The binder covers a surface of a Desulfovibrionaceae helix-turn-helix transcriptional regulator where two helical stretches and their adjoining loops bring charged and nonpolar side chains together. The binder is a nanobody, numbered sequentially along its chain. All structures and shifts in binding described here come from computation rather than measurement.

Target sequence: MFKSNIKKIMNEKKVTIRDAVEVSGLSSATIHKLRDDEGIAECRLSTLAKIGSALGVKTKRLYDEVEDRMVEKE

Starting design: QVQLVESGGGSVQAGGSLRLSCAASGSISRFSRIGWYRQAPGKQRELVAAITSEDGTSYADFVKGRFTISRDNAKNTVYLQMNSLKPEDTAVYYCKATLESGSSSGGDYDYWGQGTQVTVSS

The predicted pose of the binder on its target:
Amino acid sequence: MFKSNIKKIMNEKKVTIRDAVEVSGLSSATIHKLRDDEGIAECRLSTLAKIGSALGVKTKRLYDEVEDRMVEKE
Amino acid sequence: QVQLVESGGGSVQAGGSLRLSCAASGSISRFSRIGWYRQAPGKQRELVAAITSEDGTSYADFVKGRFTISRDNAKNTVYLQMNSLKPEDTAVYYCKATLESGSSSGGDYDYWGQGTQVTVSS
Repeated sequence: MFKSNIKKIMNEKKVTIRDAVEVSGLSSATIHKLRDDEGIAECRLSTLAKIGSALGVKTKRLYDEVEDRMVEKE
Repeated sequence: QVQLVESGGGSVQAGGSLRLSCAASGSISRFSRIGWYRQAPGKQRELVAAITSEDGTSYADFVKGRFTISRDNAKNTVYLQMNSLKPEDTAVYYCKATLESGSSSGGDYDYWGQGTQVTVSS
């Protein structure tokens, strides 16, 4: 299972959706998908590299691999 | 209409320092974010540093404490102090400012400076 860190990193790096669109060339719809765990799990690495540049981070920071059911306690 | 004027670029040897300035027409407190981006030939534009109207700062991971963003509201200027420069820092550096619209129609405005060249020789 993959967890998206993109929303968190956008807040930390002070990058808005509009900033990310303008710098990465990705659509706003794509960026919204990447901010969700399911969306990031299904994307190409080349797509992650583009938003990684806009956020000033390496691709590996954009996600974490987590074990199933460890986050299901809610 | 908003104008951003960048200055302070130039050539330095590796290990050197430069201070970039981004002077805005009007009060910089009207901008929700001001950031520095850079682009080397053949590469994507990438974030370097950003500062918010509340003085929150952020940096790209490659900065690793070498650069410091700051602002001076009285001078309507944002600075990027760049220390310990490396050849890979060679790029055109752009100032970008986001003016938050007071309208609910979603009329945020982004303004870019013309860019200033930074060249770091080995």

At the start, the binder's CDR2 lies against target K13 and K14, while CDR1 and CDR3 face target T16, R18, D19 and E22. The framework covers target V23 and the stretch from K50 to R61.

## Trial 1: position 59

What Y to Q at position 59 produces is tighter predicted binding, and the change is kept. Both versions of this CDR2 residue hydrogen-bond to target K13 through their backbone, so that contact does not explain the gain. Small adjustments elsewhere may contribute, as binder R33 now rests against target V15 and binder D108 against target R18.

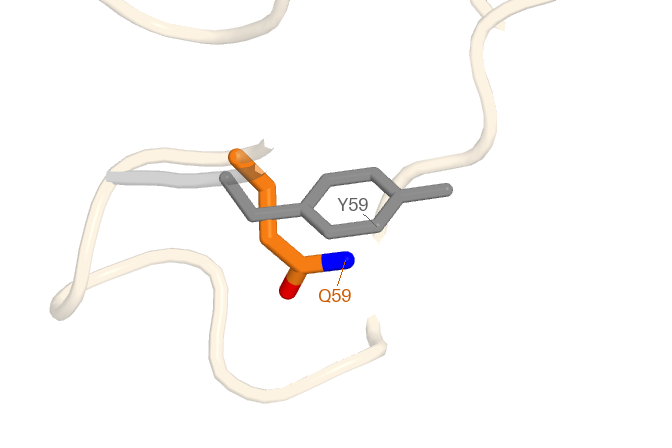
Y to Q at position 59, with no target residue near enough to draw; close-ups show old side chains in gray, new ones in orange and target residues in blue. These views use one predicted model apiece and draw its polar contacts as dashes; the text counts only contacts that most of the models share.

## Trial 2: position 56

The variant with G to D at position 56 is predicted to bind about as well as the working design, and is not adopted. This CDR2 position only grazes target K14 before and after, and the added negative charge finds no salt bridge.

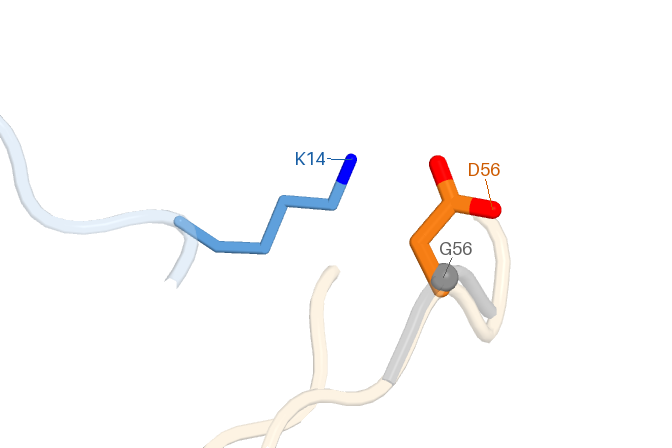
G to D at position 56, beside target K14.

## Trial 3: positions 58 and 110

With S to V at position 58 and D to L at position 110, expected binding is far weaker, and both changes are dropped. The variant cannot be placed reliably on the target. In the working design, S58 in CDR2 hydrogen-bonds to the backbone of target K13, and D110 in CDR3 forms a salt bridge with target R18. Neither nonpolar replacement can make those bonds, but their separate costs are unknown.

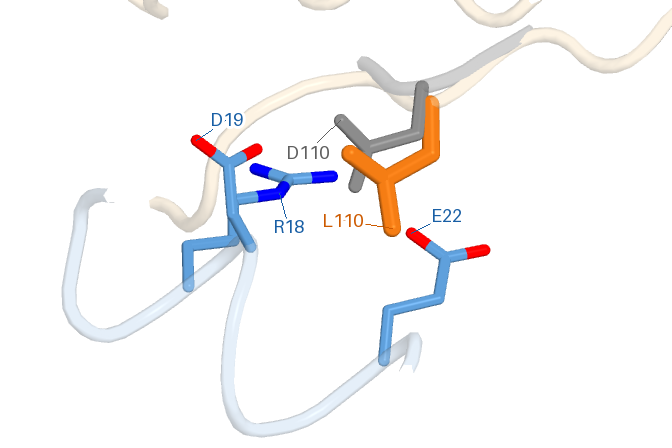
D to L at position 110, overlaid on the earlier pose near target R18, D19 and E22.

## Trial 4: position 58

S to K at position 58 produces much weaker predicted binding, with no dependable pose, and is discarded. The serine fits against target K13 and K14 while bonding to the K13 backbone. A long, positive side chain probably suits neither the space nor the neighbouring lysines.

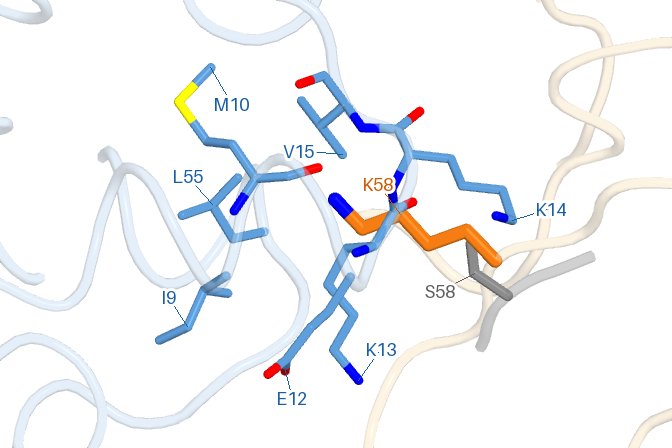
S to K at position 58, overlaid on the earlier pose among target residues including K13, K14, V15 and L55.

## Trial 5: position 109

The variant with Y to G at position 109 is predicted to bind better and becomes the working design. Either residue only brushes target R18, so direct contacts offer no explanation. Glycine may let CDR3 settle more comfortably.

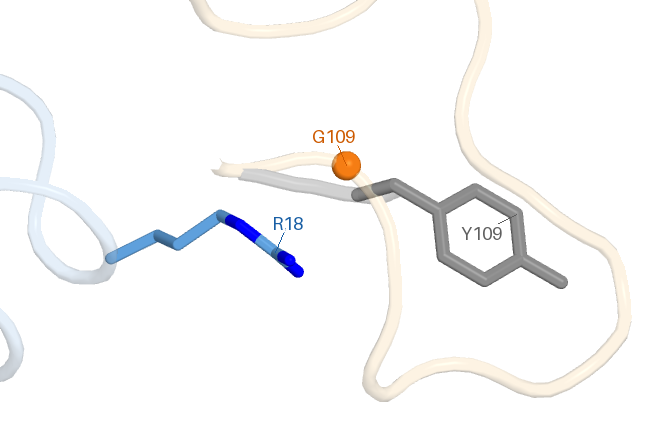
Y to G at position 109, near target R18.

## Trial 6: position 58

S to D at position 58 is expected to leave binding far weaker, so serine stays. Aspartate gains a salt bridge with target K13 but gives up the bond to its backbone and the contact with target K14. Binder R33 also shifts its hydrogen bond from the target's K14 backbone to that of K13 and loses its salt bridge with target D19. With both charges faring badly, the serine's size and hydroxyl seem to matter more than charge pairing.

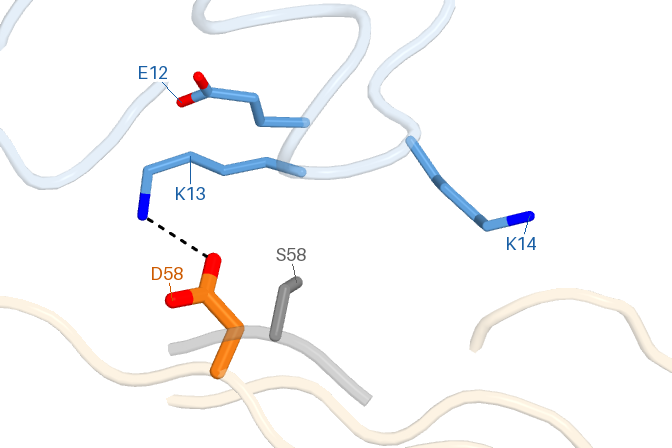
S to D at position 58, beside target E12, K13 and K14.

## Trial 7: position 107

G to S at position 107 leaves predicted binding essentially unaltered and is not retained. The glycine in CDR3 has no lasting contact with the target, and serine just reaches the edge of target R18.

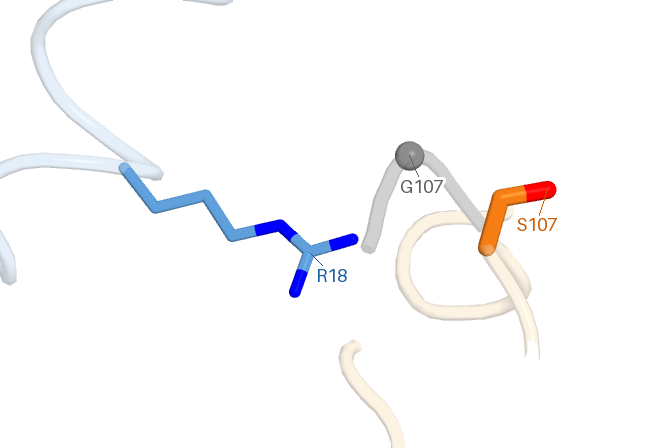
G to S at position 107, near target R18.

## Trial 8: position 33

The variant with R to Q at position 33 binds far worse in the prediction and is set aside. In CDR1, arginine bonds to the backbone of target K14 and lies against target D19 in a salt bridge. Glutamine keeps the backbone bond and hydrogen-bonds to D19, but loses the packing and charge pairing. Hydrogen bonds alone appear insufficient here.

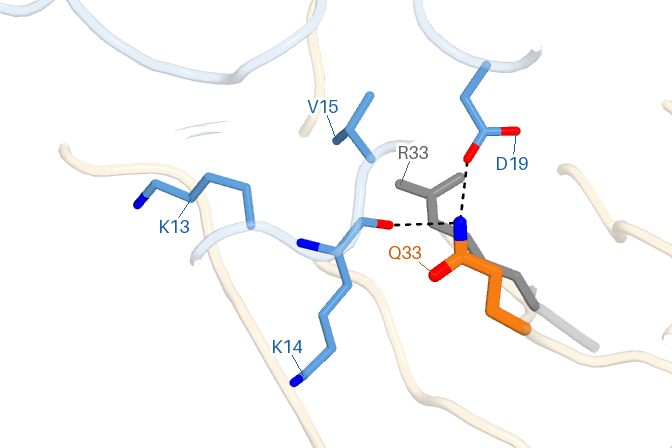
R to Q at position 33, with target K13, K14, V15 and D19.

## Trial 9: position 110

D to W at position 110 is expected to bind on par with the working design, which keeps aspartate. That residue pairs with target R18 but sits close to the like charges of target D19 and E22. Tryptophan trades the salt bridge for packing against R18 and a hydrogen bond to E22. Relief from repulsion may help offset the lost pairing.

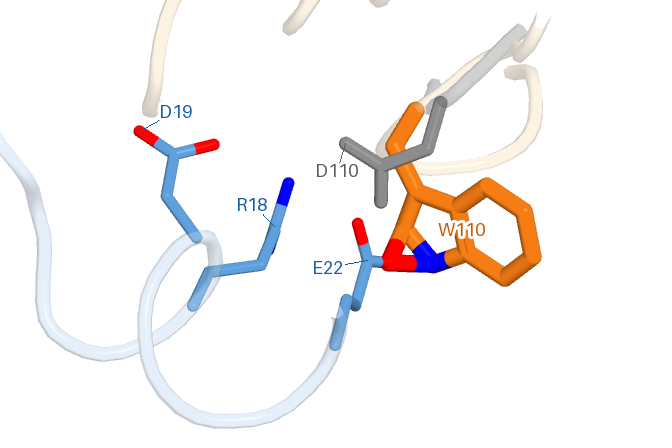
D to W at position 110, facing target R18, D19 and E22.

## Trial 10: position 33

What R to N at position 33 produces is much weaker predicted binding, and arginine stays. Asparagine still bonds to the backbone of target K14 but loses all contact with target D19, probably for lack of reach. A new contact between binder L47 and target K13 does not compensate.

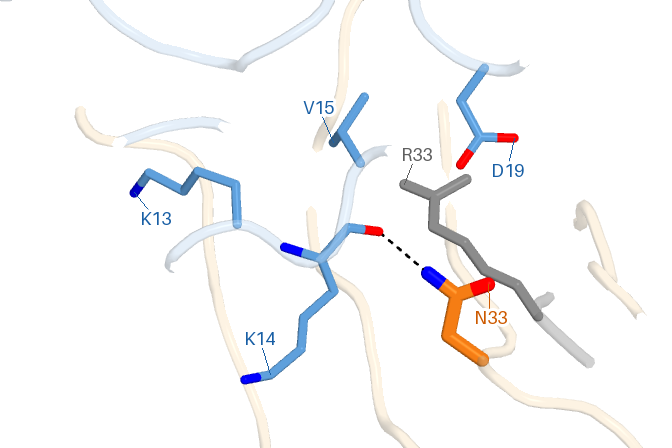
R to N at position 33, with target K13, K14, V15 and D19.

## Trial 11: positions 56 and 58

The variant with G to L at position 56 and S to H at position 58 is predicted to bind far worse and is dropped. Its placement is too uncertain to read contacts from. Binder G56 only skims target K14, so replacing the serine that bonds to target K13 is the likelier cause, though the pair does not prove it.

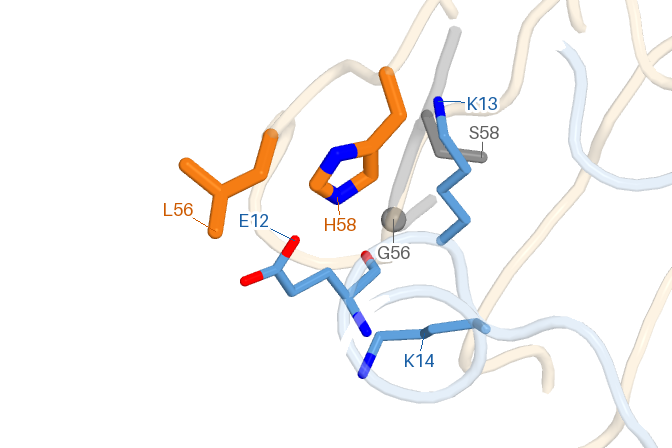
G to L at position 56 and S to H at position 58, beside target E12, K13 and K14.

## Trial 12: position 33

R to P at position 33 is expected to weaken binding greatly, gives no trustworthy pose, and is not kept. Proline cannot donate a hydrogen bond to the target's K14 backbone or pair with target D19, and it may also distort CDR1.

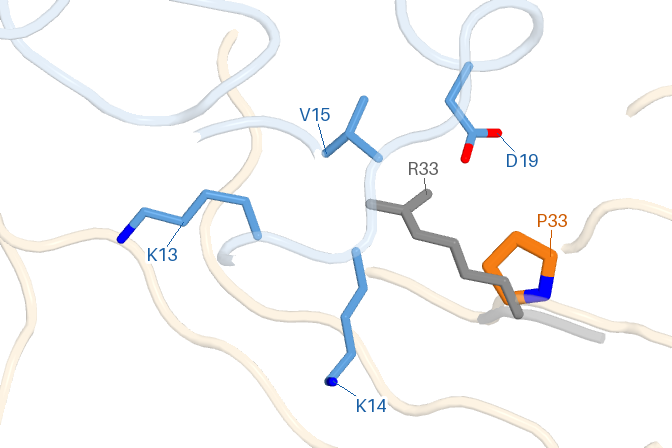
R to P at position 33, overlaid on the earlier pose near target K13, K14, V15 and D19.

## Trial 13: positions 56 and 58

G to E at position 56 with S to E at position 58 produces far weaker predicted binding, and both are discarded. No reliable pose emerges, although acids might seem to suit target K13 and K14. Losing the small serine and its bond to the K13 backbone is again the more plausible cause.

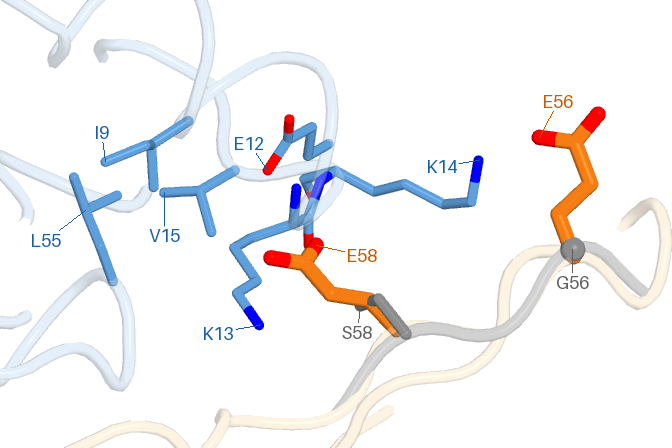
G to E at position 56 and S to E at position 58, overlaid on the earlier pose near target residues including E12, K13 and K14.

## Trial 14: positions 52 and 106

The variant with T to S at position 52 and G to V at position 106 is predicted to bind worse and goes no further. Removing the threonine's methyl group in CDR2 ends its packing against target K14. Position 106 has no sustained target contact either way, but valine could constrain CDR3, so either change may be responsible.

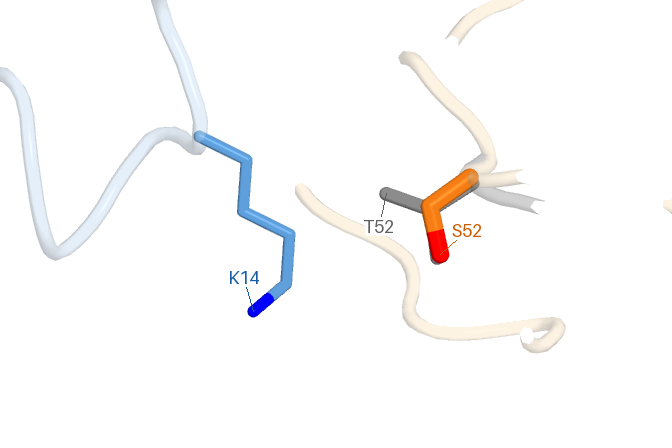
T to S at position 52, beside target K14.

## Trial 15: positions 96 and 109

With K to R at position 96 and G to I at position 109, binding is expected to be weaker, and neither is kept. In CDR3, arginine preserves the salt bridge with target D19 and the packing on target E22, while isoleucine, like glycine, hardly meets target R18. The contacts do not explain the loss, though it would fit a preference for glycine at 109.

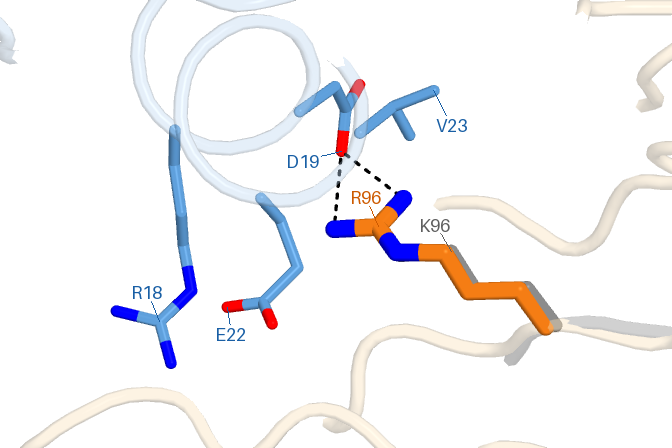
K to R at position 96, with target R18, D19, E22 and V23.

## Trial 16: positions 33 and 110

R to H at position 33 with D to S at position 110 produces tighter predicted binding, and both enter the working design. Histidine gives up the bond to the target's K14 backbone and the salt bridge with target D19, but hydrogen-bonds to D19 and packs against it and target T16. That packing may be what the two amides lacked.

Serine loses the salt bridge with target R18, removes a negative charge beside target D19 and E22, and hydrogen-bonds to E22 as binder W112 stops doing so. Neither change is tested alone, so the gain belongs to the pair.

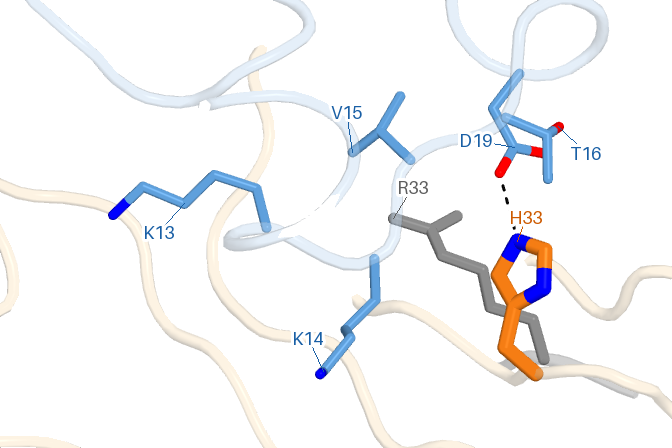
R to H at position 33, with target K13, K14, V15, T16 and D19.

## Trial 17: positions 98 and 108

The variant with T to S at position 98 and D to Q at position 108 is predicted to bind better, and both CDR3 changes carry forward. Serine keeps the threonine's hydrogen bond to target D19, and neither residue at 108 holds a target contact. The contacts leave the gain unexplained, though less negative charge near the target's acids could help.

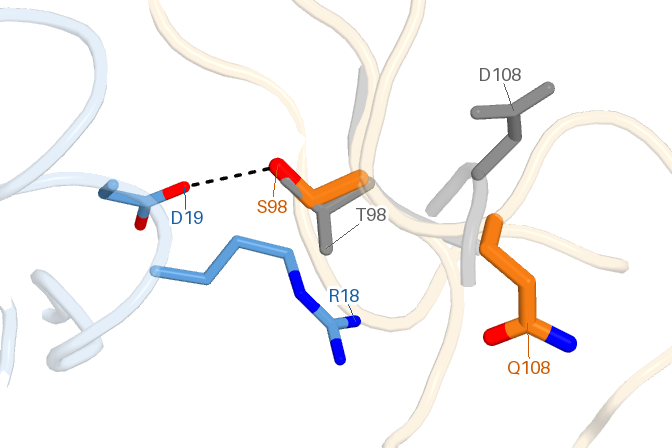
T to S at position 98 and D to Q at position 108, with target R18 and D19.

## Trial 18: positions 96 and 98

K to T at position 96 with S to Y at position 98 is expected to bind far more weakly, with no credible pose, and both are dropped. Threonine cannot reproduce the lysine's salt bridges with target D19 and E22, and tyrosine may be too bulky for the serine's place beside D19. Either could account for the loss.

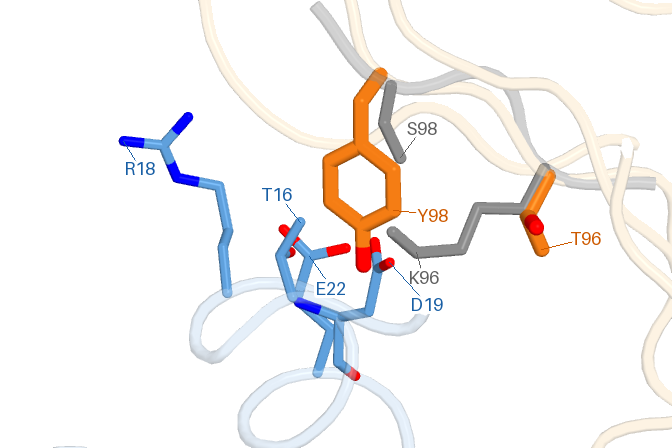
K to T at position 96 and S to Y at position 98, overlaid on the earlier pose near target T16, R18, D19 and E22.

## What the predictions favor

The best design is the one from trial 17, with a confidently modelled interface and much stronger predicted binding than the start. Its altered residues are H33, Q59, S98, Q108, G109 and S110.

Final design: QVQLVESGGGSVQAGGSLRLSCAASGSISRFSHIGWYRQAPGKQRELVAAITSEDGTSQADFVKGRFTISRDNAKNTVYLQMNSLKPEDTAVYYCKASLESGSSSGGQGSYWGQGTQVTVSS

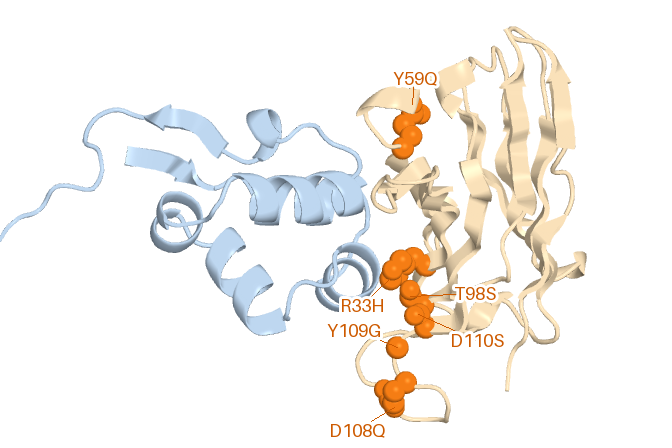
The whole final complex, with the target in pale blue, the binder in pale orange and side chains that differ from the start as orange spheres.

The modelled interface rests on a framework that these trials leave untested. Binder Y37, R45 and W112 cover target V23. Binder L47 packs against target K13, V15 and L55, binder D61 pairs with target K13 and R61, and the two make backbone bonds with target S53 and G56 respectively.

At target K13 and K14, the predictions favor a small hydroxyl at binder position 58, alongside T52 and Q59. Every variant replacing S58 fares far worse, even one that gains a salt bridge.

At target D19 and E22, they favor a positive K96 surrounded by compact hydrogen-bond donors: S98, and H33 together with S110. Position 33 seems to need packing against D19 as well as a polar bond, so glutamine, asparagine and proline are best avoided, as is the combination of T96 and Y98. A salt bridge to target R18 appears dispensable, and nearby, glycine is the favored residue at binder position 109.